Designing an antibody Fv against a bacterial CBS domain-containing protein

Target sequence: MPTIRKIMKPDPITVGPEDSIQAVLELLIENRISGVPVVDADNSILGVLSEKDVLKVFYEPESDTVASIMTHDPTTVDIEAPLVDVVDCLMTHDFRRVLIHEKGKLVGLISRADIMPAILRSLLHRVG

Starting Fv, numbered sequentially along each chain: VH: QVQLQESGPGLVAPSQSLSITCTVSGFSLTKYGVNWVRQPPGKGLEWLGMITYDGSTYYNSALKSRLSISKDNSKSQVFLKMNSLHTDDTARYYCARGENRSMKYWGQGTTLTVSS VL: DIVLTQSPASLSASVGETVTITCRASGNINTKLAWYQQKQGKSPQLLVYYATSLADGVPSRFSGSGSGTQYSLKINSLQPDDFGSYYCQHFSQGSITFGGGTKLEIK

Structure prediction before any mutation:
Amino acid sequence: MPTIRKIMKPDPITVGPEDSIQAVLELLIENRISGVPVVDADNSILGVLSEKDVLKVFYEPESDTVASIMTHDPTTVDIEAPLVDVVDCLMTHDFRRVLIHEKGKLVGLISRADIMPAILRSLLHRVG
Amino acid sequence: QVQLQESGPGLVAPSQSLSITCTVSGFSLTKYGVNWVRQPPGKGLEWLGMITYDGSTYYNSALKSRLSISKDNSKSQVFLKMNSLHTDDTARYYCARGENRSMKYWGQGTTLTVSS
Amino acid sequence: DIVLTQSPASLSASVGETVTITCRASGNINTKLAWYQQKQGKSPQLLVYYATSLADGVPSRFSGSGSGTQYSLKINSLQPDDFGSYYCQHFSQGSITFGGGTKLEIK
């Protein structure tokens, strides 16, 4: 099986905790993505903001920044970890993507779709 | 309603220190960071540094040894200090509120002239 | 350190023309790019953030595009008020960098 580094999508679209909820919603819609990592200025992982998180504005009418509605303590996997750790996260959580870090800094994302070619290649390498 | 206004000394001698204050209104410094940007006469924009909502500071690497940014959240003020001034530091100095990986709200800027 | 190279450095155009200004980054900045307009004697004004999102009040004749290392600002049907300087700006890893600027002059 390939390494996390080989299959991850590097340098993902990210937002900051000070960013406006409106701007991030536009970003999600424009890029056709359901969520985005939230990082500080130094690219350290702070959380995630999903379409589900944006729905929180119906209950919190004074919310205007990502920090006010983001999901804290997102599931992350170290870039040097075995790929199975990413698979475990995707199997046990309702997340579409897993955040990959190096010493707490965001370096990439892995989705189920990103893993499928590696699985197919492994199956095709079987003699027979 | 969001406003930023810079105030500084206007004229300073070489080798002295600069202190510029950015006074903000219409938002809280506990929710938004502030950037410092300068523009020498007839030249482009140069980012100097920022202070984030949580008080962390980041600086232009070329100027880092001479810069200090701080704030007072209760007074709605951000402070830029620059030591060891040169005539090359003559510029218009702006503060701007950071958001969306950009700067939406800018002050009018204040001019600093460094001459003997 | 990411370096932004804007081109052209200056540009002459007539009212009604369409112009494109480019910003090339020395490494992948993946939508962490903004565009600013600065009129003579005024503060910069944000036009575009996240590479393609228009700031509030910016006319739809402005558009940002690009990905990776190549980004563009397009201005359709130039108006007299559009002449001035334009800057791209990148944000990554605790640092902000501006491009060298493009001066757009009336022909």

All structures and binding outcomes here are computed predictions, and none comes from an experiment.

Step 1. The first substitutions are heavy-chain G98T in CDR-H3 and light-chain T31I in CDR-L1. The glycine only grazes target E18, and the threonine only grazes target I13. The modelled interface improves, and this variant becomes the working design. T98 now rests against E18 and I31 against I13, although light-chain Y49 loses a hydrogen bond to target E26. Both side chains probably fill loose space, with isoleucine offering I13 a hydrophobic partner, but their contributions cannot be separated.

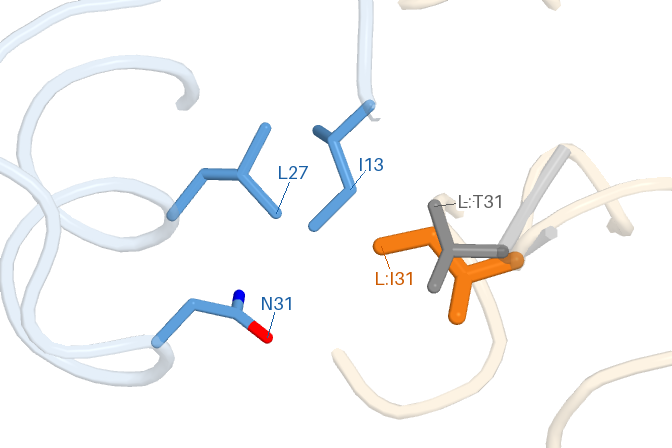
Light-chain T31I near target I13, L27 and N31, with the old side chain in gray, the new one in orange and target residues in blue. Only one of the repeated predictions is pictured each time, with dashes for its possible hydrogen bonds; only those that persist from model to model count as bonds in the text.

Step 2. Light-chain K32T replaces a CDR-L1 lysine that brushes target T14, and light-chain Q93N shortens a CDR-L3 glutamine at the fringe of target A41, D42 and N43. The result is a better predicted binder, so both are carried forward. T32 makes no lasting contact, and N93 stays as peripheral as the glutamine. Any benefit may be indirect: light-chain I31 now reaches target L27 as well, and light-chain Y49 recovers its bond to E26.

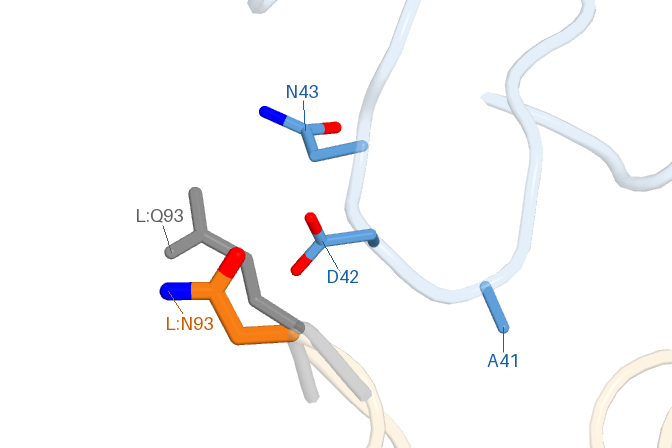
Light-chain Q93N beside target A41, D42 and N43.

Step 3. Next come light-chain Y49G and Y50F. Y49, a framework residue, lies against A23 in a target helix and hydrogen-bonds to E26. Y50, in CDR-L2, hydrogen-bonds to target D19 and leans on both D19 and L27. This variant ranks far worse. G49 loses steady contact, F50 merely skims target T14 and D19, and light-chain I31 lets go of L27. Removing a ring and both hydroxyls likely strips away an arrangement suited to this patch, where hydrophobic side chains sit among carboxylates.

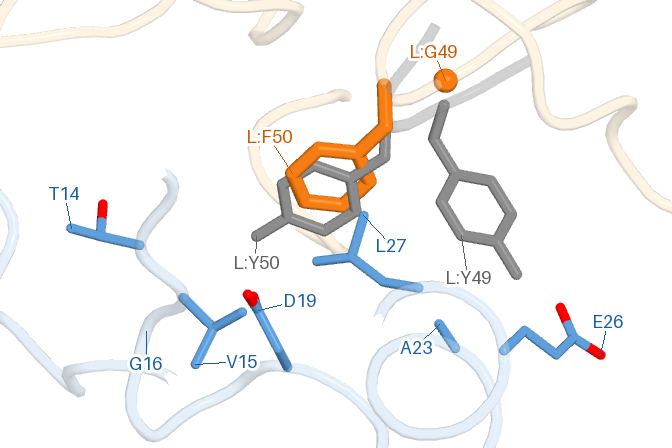
Light-chain Y49G and Y50F with target T14, D19, A23, E26 and L27.

Step 4. Heavy-chain N100D is paired with light-chain T52S. N100, in CDR-H3, bonds through its backbone to target D19 and also hydrogen-bonds to the backbone of target S20. T52, in CDR-L2, is only just in reach of target E30. The ranking is essentially unchanged, and the working design stays. D100 keeps the asparagine's bonds while placing a negative charge near D19, S52 loses touch, and heavy-chain R101 gives up some contact with target T14 and V15. Aspartate's similar shape may explain why it is tolerated despite the like charge.

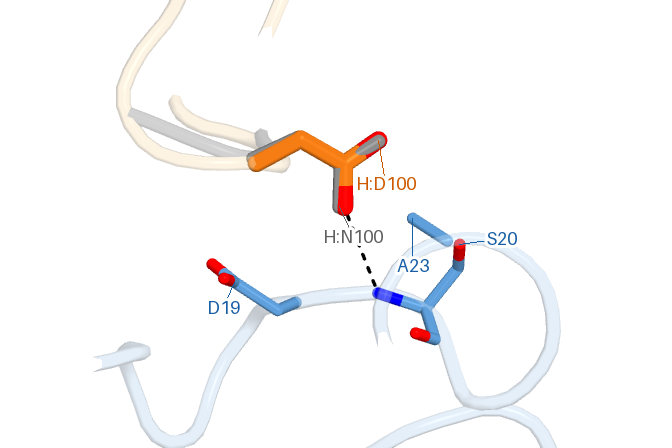
Heavy-chain N100D next to target D19, S20 and A23.

Step 5. Heavy-chain E99G removes a CDR-H3 side chain that lightly touches target E18, D19 and S20. Light-chain Y50K replaces the tyrosine that bonds to D19 and covers L27. The variant is a much poorer predicted binder and is set aside. It cannot be placed reliably on the target, so there are no new contacts to read. Lysine might seem a natural partner for D19, but it lacks the ring's broad surface, and glycine could also loosen CDR-H3.

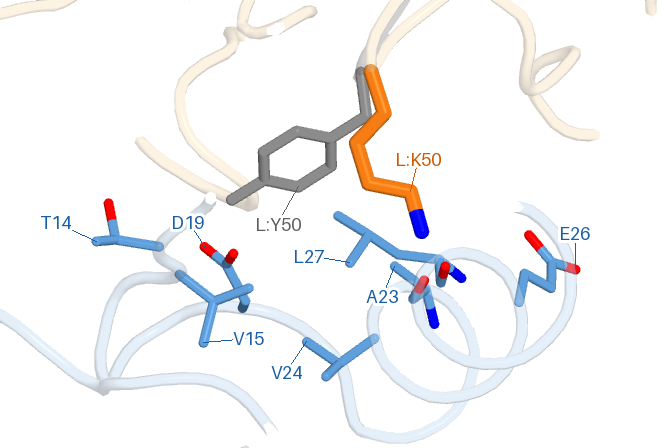
Light-chain Y50K near target D19, A23 and L27, with the variant laid onto the earlier design's pose.

Step 6. Heavy-chain Y58, in CDR-H2, lies across target A41 and D42, while light-chain I31 sits against target I13 and L27. With Y58R and I31Y, the modelled interface deteriorates sharply. R58 forms a salt bridge with D42 but leaves A41. Y31 keeps I13, yet neither it nor light-chain Y50 holds L27. The new charge pair apparently cannot make up for the lost hydrophobic contact.

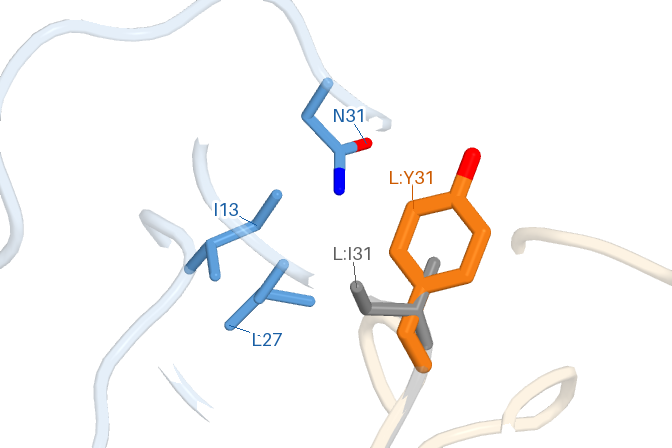
Light-chain I31Y with target I13, L27 and N31.

Step 7. Heavy-chain T98P changes the threonine resting on target E18, and light-chain N93G removes the side chain bordering target A41, D42 and N43. The pair ranks worse than the working design. P98 has only a glancing contact with E18, G93 no longer reaches N43, and light-chain I31 slips off target L27. Proline restricts a backbone and glycine frees it, so either could disturb its loop.

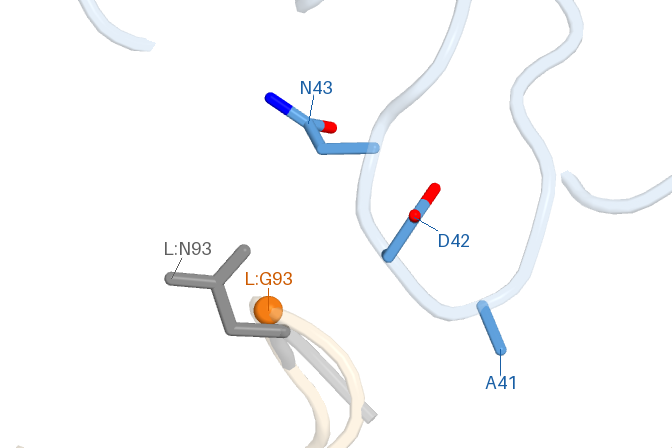
Light-chain N93G alongside target A41, D42 and N43.

Step 8. This step tries heavy-chain Y32V and M50I. Y32, in CDR-H1, lightly touches target E18, D64 and T65, and M50, in CDR-H2, grazes target A41. The outcome is a poorer predicted binder. V32 brushes only E18, and I50 has no stable contact. Heavy-chain K31 also loses its salt bridge to target D64, and heavy-chain N100 its backbone bond to target D19. A residue with faint contacts of its own may still help position its neighbours.

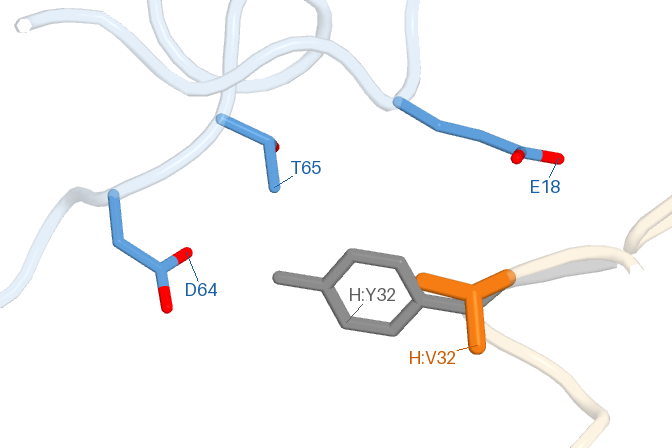
Heavy-chain Y32V near target E18, D64 and T65.

Step 9. Heavy-chain N100Y and light-chain I31F put rings in place of the asparagine bonded to target D19 and S20 and the isoleucine touching target I13 and L27. The design ranks far worse. Y100 keeps the backbone bond to D19 and reaches target A23, but gives up S20. F31 holds I13 without L27, and adjacent light-chain N30 loses its contacts with target P12 and I13. As in step 6, a ring at position 31 seems a poor fit, though each was tested alongside another change.

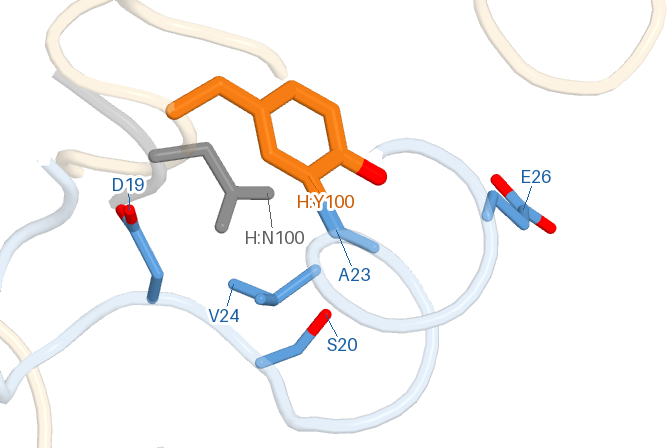
Heavy-chain N100Y with target D19, S20, A23, V24 and E26.

Step 10. Both substitutions fall in CDR-H3: heavy-chain T98D, at the threonine against target E18, and heavy-chain M103L, at a methionine with no regular target contact. Predicted binding is much poorer, and no dependable arrangement of the complex emerges. Repulsion between D98 and E18 is a plausible cause, although there are no contacts to confirm it.

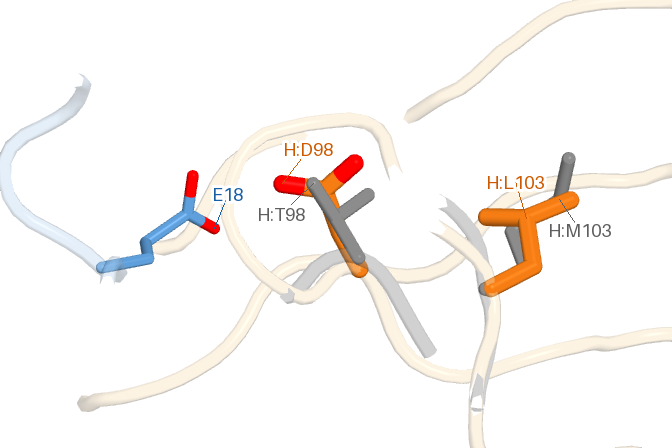
Heavy-chain T98D and M103L with target E18, the variant laid onto the earlier design's pose.

Step 11. Heavy-chain Y32A trims the tyrosine skirting target E18, D64 and T65. Heavy-chain R101K replaces a CDR-H3 arginine that hydrogen-bonds to target T14 and the V15 backbone while lying against V15. The modelled interface deteriorates. K101 retains the T14 bond and the packing but not the backbone bond, perhaps because lysine has fewer ways to donate one. A32 only brushes E18, and the salt bridge from heavy-chain K31 to D64 disappears again, suggesting that the ring at 32 helps support it.

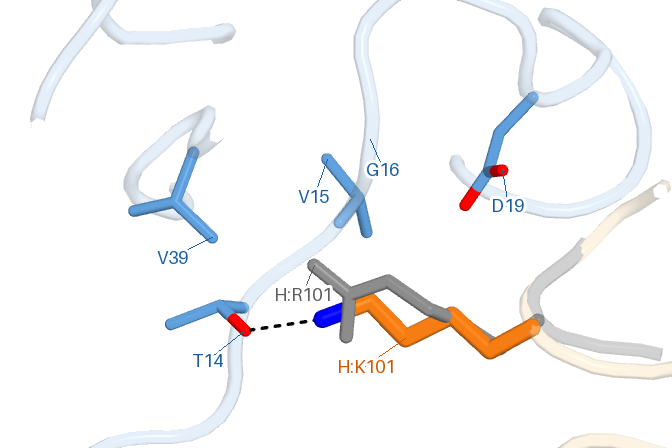
Heavy-chain R101K with target T14, V15, G16, D19 and V39.

Step 12. Heavy-chain N100L swaps out the asparagine bonded to target D19 and S20, and light-chain F91I replaces a CDR-L3 ring seated on target A41. The variant ranks worse. The Fv shifts on the target: L100 keeps the backbone bond and nestles against target D19, A23 and V24, but the S20 bond goes, I91 scarcely reaches A41, and heavy-chain R101 leaves target V15. The added hydrophobic contact seems to come at the expense of the fit elsewhere.

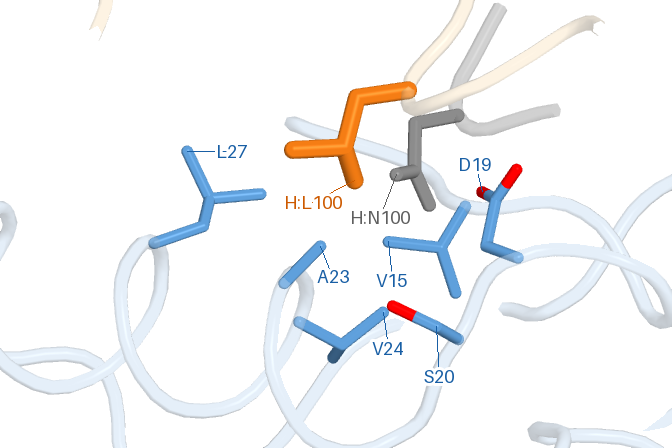
Heavy-chain N100L among target V15, D19, S20, A23, V24 and L27.

Step 13. Heavy-chain K31R alters the CDR-H1 lysine salt-bridged to target D64, and heavy-chain Y58L alters the tyrosine covering target A41 and D42. Together they make a poorer predicted binder. Both new residues keep their predecessors' partners, and the one visible loss is the distant bond from light-chain Y49 to target E26. The contacts do not readily explain this result.

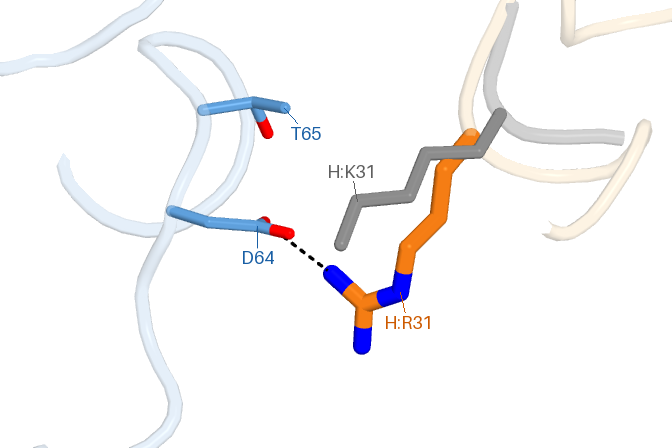
Heavy-chain K31R beside target D64 and T65.

Step 14. Heavy-chain Y53I replaces a CDR-H2 tyrosine lying against target P17 and E18, and heavy-chain M103L again changes the methionine that makes no steady contact. The modelled interface improves, and this becomes the working design. I53 keeps both partners, while L103 stays clear of the target. Heavy-chain Y32 settles against E18, and heavy-chain R101 moves from target T14 and V15 to bond with the backbones of V39 and D40. A compact side chain at 53 may let the loops seat better, though M103L could contribute. Its presence here also points to T98D as the likelier problem in step 10.

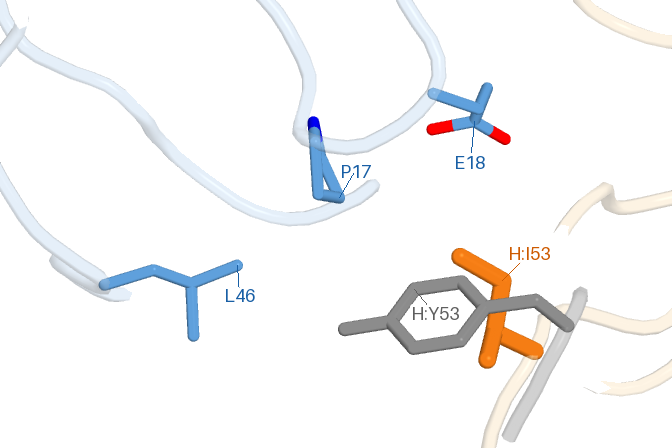
Heavy-chain Y53I with target P17, E18 and L46.

Step 15. Heavy-chain Y58L, at the tyrosine over target A41 and D42, is now combined with light-chain Y49R, at the tyrosine touching target A23 and bonded to E26. This combination ranks worse and is not kept. L58 retains its partners, and R49 keeps A23 while forming a salt bridge with E26. Heavy-chain R101 swings back from target V39 and D40 to T14 and V15. Y58L has now featured in two setbacks, hinting that leucine covers this loop less well than a ring, but it is never tested alone.

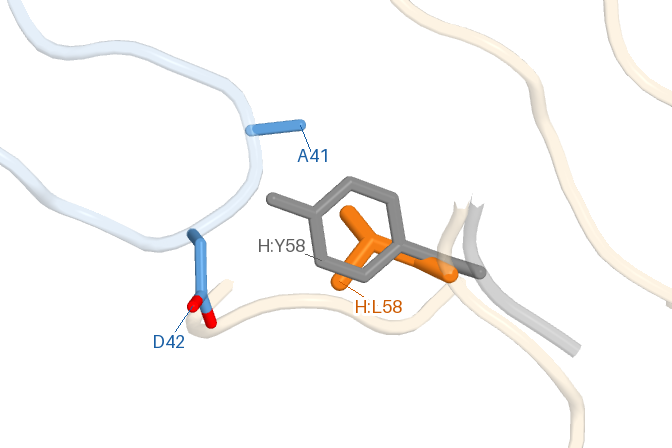
Heavy-chain Y58L against target A41 and D42.

The best design overall comes from step 14. It carries heavy-chain Y53I, G98T and M103L with light-chain T31I, K32T and Q93N. It ranks far better than the start, and its interface is predicted with confidence.

Final Fv: VH: QVQLQESGPGLVAPSQSLSITCTVSGFSLTKYGVNWVRQPPGKGLEWLGMITIDGSTYYNSALKSRLSISKDNSKSQVFLKMNSLHTDDTARYYCARTENRSLKYWGQGTTLTVSS VL: DIVLTQSPASLSASVGETVTITCRASGNINITLAWYQQKQGKSPQLLVYYATSLADGVPSRFSGSGSGTQYSLKINSLQPDDFGSYYCQHFSNGSITFGGGTKLEIK

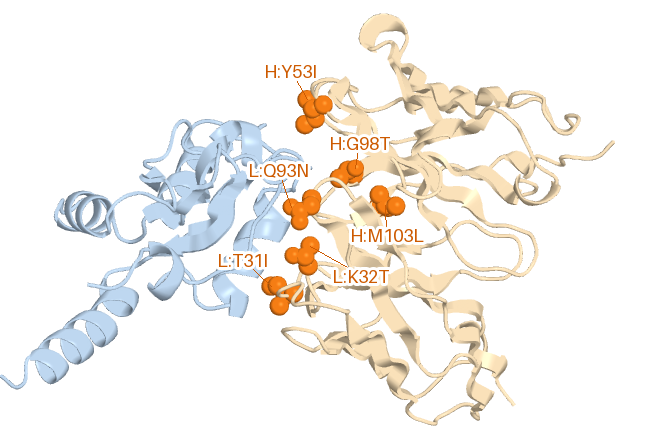
The whole final complex, with the target in pale blue, the binder in pale orange and side chains that differ from the start as orange spheres.

What does this target want from a binder? Since substitutions came in pairs, the preferences at single positions are inferences. Around target P17 and E18, the predictions favor compact, uncharged side chains, namely heavy-chain I53 and T98, with a ring at heavy-chain 32 and a backbone bond from heavy-chain G33. Target D19 and S20 suit a small hydrogen-bonding residue at heavy-chain 100, and arginine at heavy-chain 101 can reach the nearby target backbone.

The predictions also favor isoleucine at light-chain 31 against target I13, and tyrosines at light-chain 49 and 50, whose rings cover target A23 and L27 while their hydroxyls can meet E26 and D19. At target A41 and D42, they favor keeping the rings of heavy-chain Y58 and light-chain F91, along with the backbone bond from light-chain G94.

They argue against rings at light-chain 31, bulky hydrophobic residues at heavy-chain 100, and proline or aspartate at heavy-chain 98. Although this face of the target is acidic, no variant that trades a contacting tyrosine for a positive charge is a better predicted binder, even when a salt bridge forms.